Designing a nanobody against a Microbulbifer DUF6795 protein

How does a binder grip a surface where greasy side chains lie among polar and charged ones? This site on a DUF6795 domain-containing protein from Microbulbifer, made of strands and nearby loops, poses that problem. Covering its valines and leucines releases water favorably, but any polar group buried along with them needs a new partner.

Target sequence: MQKKHKFKLFLISFLLIAISPGGTNAMASFNPFKACTFSEMKIKLTLNGEPVSGAKITRSIQWQKEWIDTFTSDEDGIAVLPAKFSNSLTQVLPVEFVVSQAIDVSYENKNYEVWVYAKRSPGENSEMGKPLNLTCELTDETRLEEIFDSALLTSCQFN

Starting nanobody: QVQLQESGGGLVQPGGSLRLSCAASGFTFSDYALYWVRQAPGEGREWVSVIRRDGDKQYYADSVKGRFTIARDNVKNTLYLLMDSLKSDDTAVYYCAASPEGILFPEPYIHWGQGTQVTVSS

This is the structural model for those sequences.
Amino acid sequence: MQKKHKFKLFLISFLLIAISPGGTNAMASFNPFKACTFSEMKIKLTLNGEPVSGAKITRSIQWQKEWIDTFTSDEDGIAVLPAKFSNSLTQVLPVEFVVSQAIDVSYENKNYEVWVYAKRSPGENSEMGKPLNLTCELTDETRLEEIFDSALLTSCQFN
Amino acid sequence: QVQLQESGGGLVQPGGSLRLSCAASGFTFSDYALYWVRQAPGEGREWVSVIRRDGDKQYYADSVKGRFTIARDNVKNTLYLLMDSLKSDDTAVYYCAASPEGILFPEPYIHWGQGTQVTVSS
């Protein structure tokens, strides 16, 4: 779904930046492609079918080091977790793209593991091959599934 | 070096029970998440169960939930799978596996055992 026109626009931006390093050839040092470490996720939280407002949602993203951010569900039980990107400055590192993803929900002093996955492709929406729209009923148990031959721990249903 | 060695497999009748063990060495066992994975003849791998570093959270595939129990002993550096109400569909090679606690499921970080055969037949 990504368009060549956006890729060309990104190349123009990075060419302006690439003149900075004194010891590095600009042709060798920069890839304009950004890696998506966690695709945008829309999550709806329910408890016994009713929306859960004010729950704390903690997202953990680990690729080489850990990133953590937090969100709060709104009055409809909804939160939108924006896509997270990482900009790799080196194209020759022999590091496999494998990102650990976790979503934890805290509500009324209870913790719920709703998503644990390993993202193996830098493309947006590569986790499921479609936008991440989840409904997570907090009374549901976390189950072990597989998506694209990768294990997934989730309590959520996909839309 | 990291070593994982399964034992306790064998032949059992339907409805029977087995306990699998996995002895671990070469890493700090209590810092790792642990897995049981099985592979039936001519089939792909199936992730059976996961247990977190302190043993406080355990997860099961739907195919085994309520029949299998994963447990760990961080003093003896041993992982267990207690299998009850065995069925013919449970026939497989069972592998234990481990990865650092903060890195679940990424294949490059998973250490694998050699496997133990479980056969359920009448």

All structures and outcomes here are model predictions, and none has been measured. Numbering runs sequentially along each chain and follows no antibody scheme. Every swap is in the binder, and each variant is built from, and compared with, the best design so far.

How is K57R+Y59K predicted to alter recognition of the target?

Result: Recognition worsens greatly. In the binder's CDR2, Y59 hydrogen-bonds to target E113 and rests against target T142 and L153, while K57 only grazes that glutamate. The variant has no reliable pose, which suggests that positive charge near E113 is not enough to replace the ring.

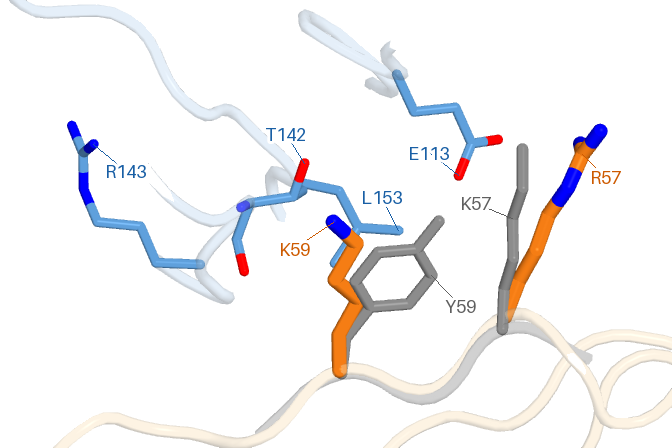
Y59K+K57R is laid onto the earlier pose, with old side chains gray, new ones orange and target E113, T142 and L153 blue. Dashes in these pictures mark polar contacts in a single prediction; only those that persist from model to model count as bonds in the text.

What does R52Y+G102S do to predicted affinity?

Result: Reduces it sharply. Binder R52 forms a salt bridge with target E113, and G102 in CDR3 hardly meets the target. The model cannot place this variant with confidence. Losing the charge is a plausible cause, though the swaps are not tested separately.

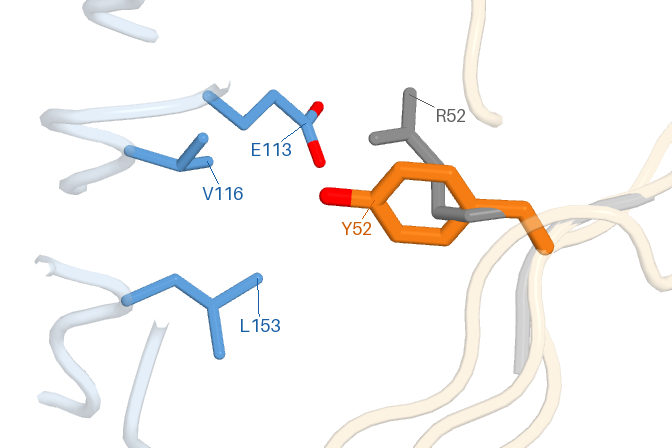
R52Y is laid onto the earlier pose beside target E113, V116 and L153.

Is modelled binding increased, decreased or unchanged by G102Q+I103Y?

Result: Increased, and both swaps carry forward. Binder I103 only brushes target Q62 and S100, whereas Y103 packs against Q62. Position 102 stays in marginal contact. A broad ring lying against the glutamine may explain the gain, but Q102 could also contribute.

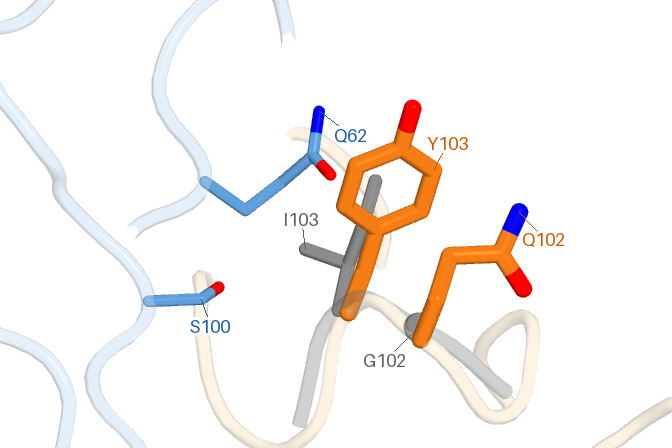
I103Y+G102Q is shown with target Q62 and S100.

Could you help me understand the expected effect of Y59F+Y103L on recognition?

Result: Recognition suffers badly, and no dependable pose emerges. Phenylalanine keeps the ring of binder Y59 but lacks the hydroxyl that bonds to target E113. Leucine replaces the ring that lies on target Q62. Either loss could matter.

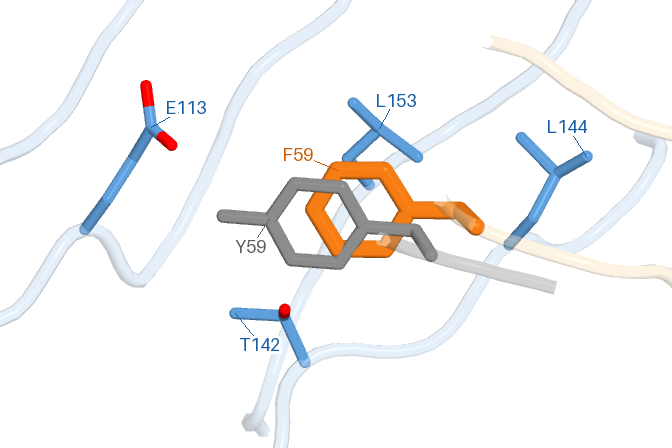
Y59F is shown with target E113, T142, L144 and L153.

Which predicted bin suits F105L+P108G: stronger binder, weaker binder or no change?

Result: Much weaker binder. Binder F105 nestles among target V116, L144, A151 and L153, and P108 leans on target V98. The variant's placement is uncertain, but leucine presumably covers less of that hydrophobic patch, while glycine may loosen the loop.

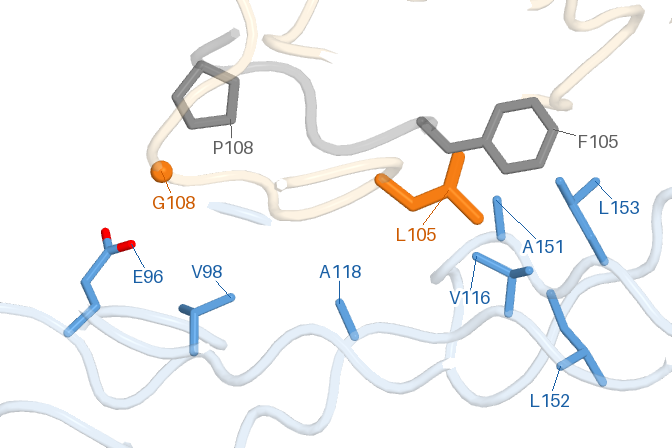
F105L+P108G is shown with target V98, V116, A151 and L153.

Is Y103L+F105V predicted to make this a weaker binder?

Result: Yes, far weaker. Two aromatic rings go at once, one from target Q62 and one from the target's hydrophobic patch, and the model finds no convincing complex. The smaller, branched replacements may be unable to span the same surfaces.

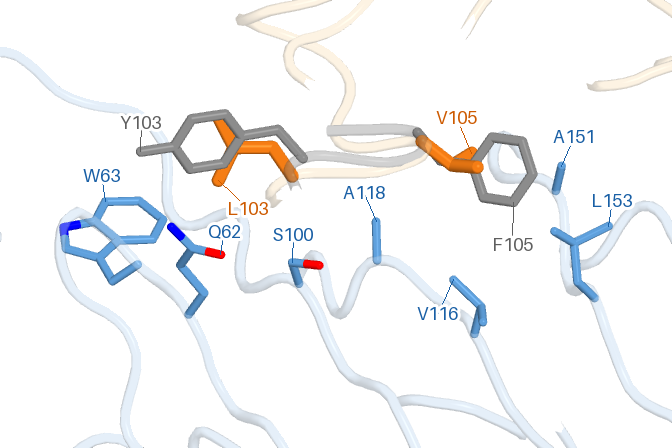
F105V+Y103L is shown with target Q62, V116, A151 and L153.

How does Y103S+P106N alter modelled recognition?

Result: Recognition worsens greatly. Serine removes the ring that meets target Q62, and asparagine replaces a proline resting on target V98 and A118. With no trustworthy pose, the contacts cannot say which swap is responsible.

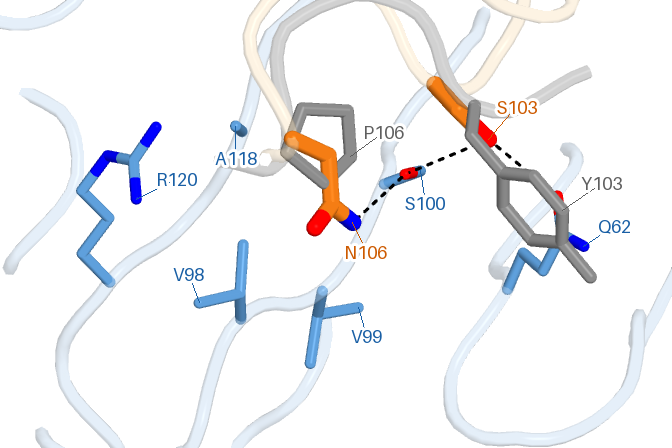
P106N+Y103S is shown with target Q62, V98, S100 and A118.

What does L104K+F105V do to computed affinity?

Result: Reduces it steeply. Binder L104 and F105 both lie against target V116. The new arrangement is unresolved, but putting a charge beside a greasy surface while shrinking the neighboring side chain is likely to be costly.

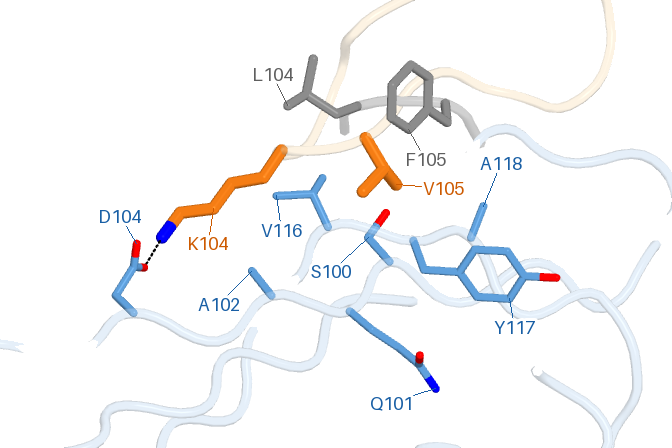
F105V+L104K is shown with target A102, D104, V116 and A118.

Does L104P+P108I leave predicted binding increased, decreased or unchanged?

Result: Decreased. The pose shifts, with binder P104 meeting target A102 in place of V116, and I108 only skimming target E96 and V98. Binder V50, F105 and P106 lose their packing on target L144, A151 and V98, respectively. Proline restricts the backbone, so adding one and removing another may reshape CDR3.

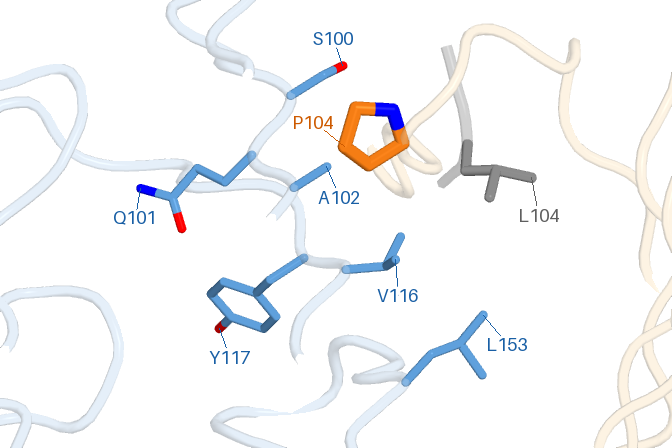
L104P is shown with target A102, V116 and L153.

What effect should we expect L104M+F105Y to have on recognition?

Result: Recognition suffers severely, and the binder cannot be placed reliably. Methionine is more flexible than the leucine on target V116, and tyrosine adds a hydroxyl to a ring surrounded by nonpolar target residues. Burying that hydroxyl unpaired is one possible penalty.

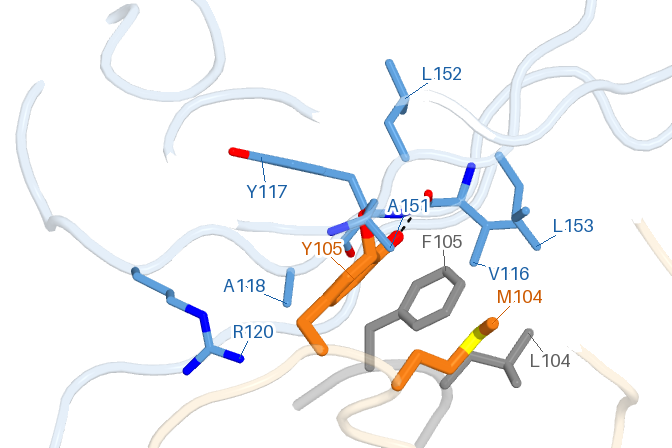
F105Y+L104M is shown with target V116, A151, L152 and L153.

Where does the prediction put Q58K+P106R: stronger binder, weaker binder or no change?

Result: Stronger binder, and both swaps are kept. Binder P106 offers only packing, on target V98 and A118. R106 packs against target V98 and S100, and hydrogen-bonds to S100 and to the target backbone at W63 and V98. Position 58 makes no lasting contact before or after. Proline cannot donate hydrogen bonds, so the new ones are a likely explanation, although neither swap is tested alone.

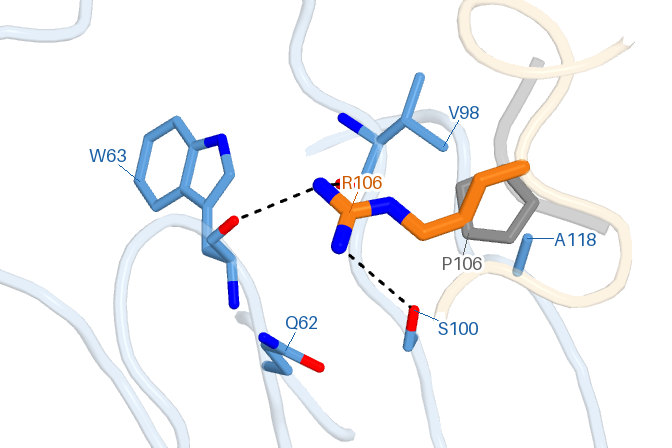
P106R is shown with target W63, V98, S100 and A118.

Does Q102R+R106N make this a weaker binder in the model?

Result: No, a stronger one, and it becomes the best design so far. Where Q102 hardly touches, binder R102 makes a backbone hydrogen bond to target S100. N106 gives up the bond to target W63 and the packing on S100, but keeps the bonds to S100 and the V98 backbone and still rests on V98. Binder L104 also gains contact with target L153. A compact amide appears sufficient here, which hints that Y103S+P106N suffers from its serine, though the surrounding sequence differs.

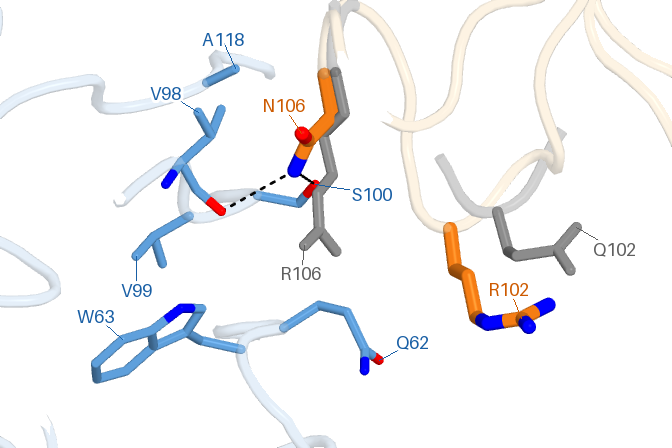
R106N+Q102R is shown with target Q62, W63, V98 and S100.

How is R52K+Y103T expected to alter recognition?

Result: Recognition worsens. Binder K52 preserves the salt bridge to target E113, but T103 only grazes target Q62 and S100. Binder R102 loses its bond to target S100, L104 leaves target L153, and F105 leaves target V116. The tyrosine may help seat the whole loop, though a cost from the lysine cannot be excluded.

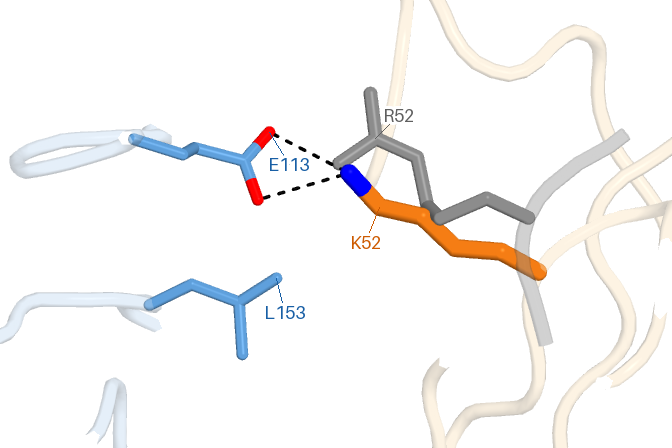
R52K is shown with target E113 and L153.

What does R102K+E107D do to predicted affinity?

Result: Leaves it about the same, so neither swap is kept. Binder K102 retains the backbone bond to target S100. D107 forms a salt bridge with target R120, which E107 scarcely reaches, and binder F105 gains a backbone bond to that arginine. However, L104 loses target L153 and F105 loses target V116, so polar gains and packing losses may cancel.

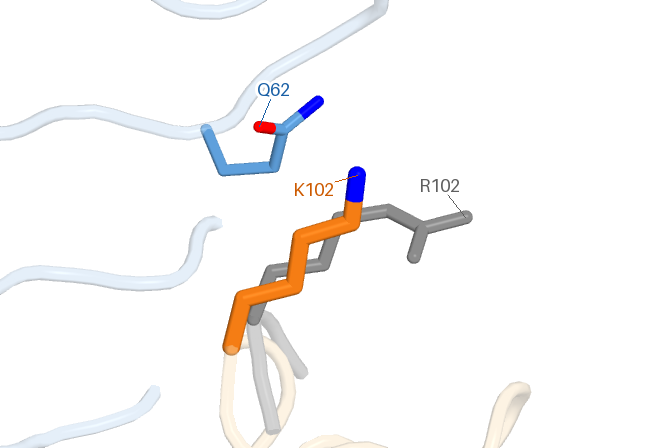
R102K is shown with target Q62.

Is computed binding increased, decreased or unchanged with Y59L+Y103Q?

Result: Greatly decreased. Binder L59 packs against target T142, R143 and L153 but cannot bond to E113. Q103 trades ring packing for hydrogen bonds to target Q62 and S100, and R102 exchanges its S100 bond for a salbridge-forming contact with target E66. Binder V50 and F105 come away from target L144 and V116, respectively. The new polar contacts apparently do not repay these losses.

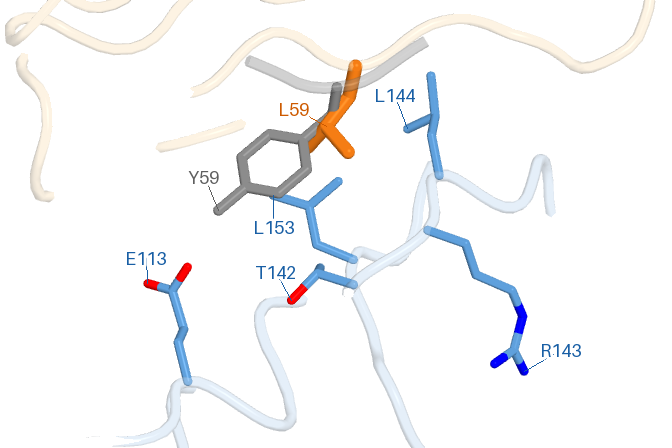
Y59L is shown with target E113, T142, R143 and L153.

Could you explain how L104Y+N106S affects predicted recognition?

Result: Recognition suffers greatly. Binder Y104 still lies on target V116 and L153, while S106 keeps the bond to target S100 but loses both contacts with V98. Binder V50, R102 and F105 lose contacts with target L144, S100 and L152, respectively. In the binder's framework, W47 gains packing on target L144 and K65 pairs with target E141, but R45 approaches the like-charged target R120. A bulkier residue at 104 and a shorter one at 106 may together seat the binder less well.

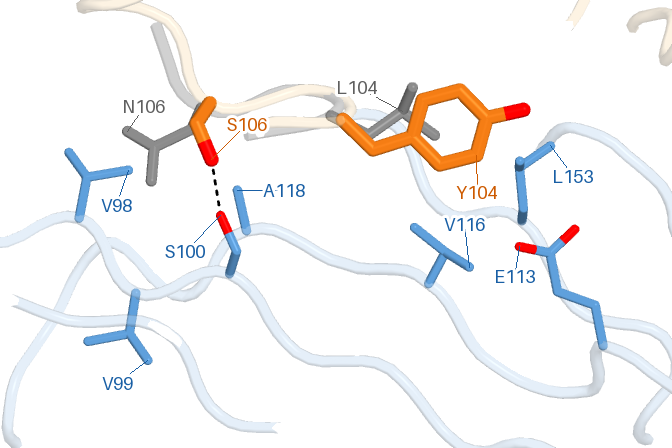
L104Y+N106S is shown with target V98, S100, V116 and L153.

The best design overall carries Q58K+G102R+I103Y+P106N. It is predicted to bind far better than the start, and its interface is modelled with confidence.

Final sequence: QVQLQESGGGLVQPGGSLRLSCAASGFTFSDYALYWVRQAPGEGREWVSVIRRDGDKKYYADSVKGRFTIARDNVKNTLYLLMDSLKSDDTAVYYCAASPERYLFNEPYIHWGQGTQVTVSS

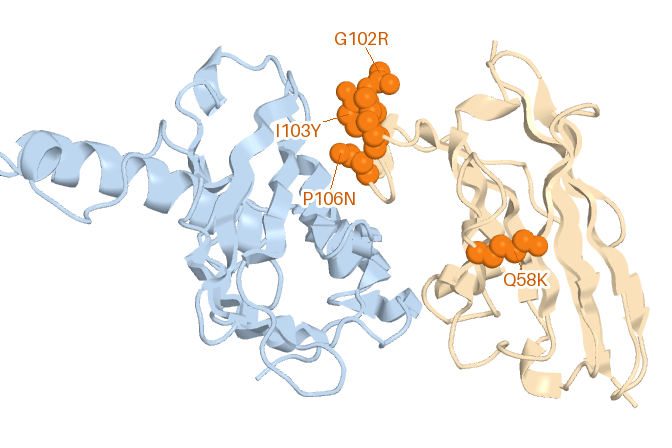
The final complex shows the target in pale blue and the binder in pale orange, with side chains that differ from the start as orange spheres.

So what does this target want from a binder?

The predictions favor a hydrophobic center with well-matched polar contacts around it. At the center, binder L104 and F105 cover target V116 and L153, with the phenylalanine also reaching L144, A151 and L152. Binder W47, V50 and P108 extend the packing to target E146, L144 and V98, respectively. Target E113 is best served by a positive charge at binder position 52 and a tyrosine at 59, which offers both a ring and a hydroxyl.

Elsewhere in CDR3, the favored designs have tyrosine at 103 against target Q62, and a side chain at 106, such as asparagine, that hydrogen-bonds to both target S100 and the V98 backbone. Position 102 makes a backbone bond and appears to accept arginine or lysine.

Because the swaps come in pairs, the cautions for single positions are inferences. The predictions disfavor replacing binder Y59 or Y103, removing the charge at 52, shrinking F105 or adding a hydroxyl to it, and disturbing L104 or P108. Extra hydrogen bonds and salt bridges bring no predicted gain in the variants that also give up central packing.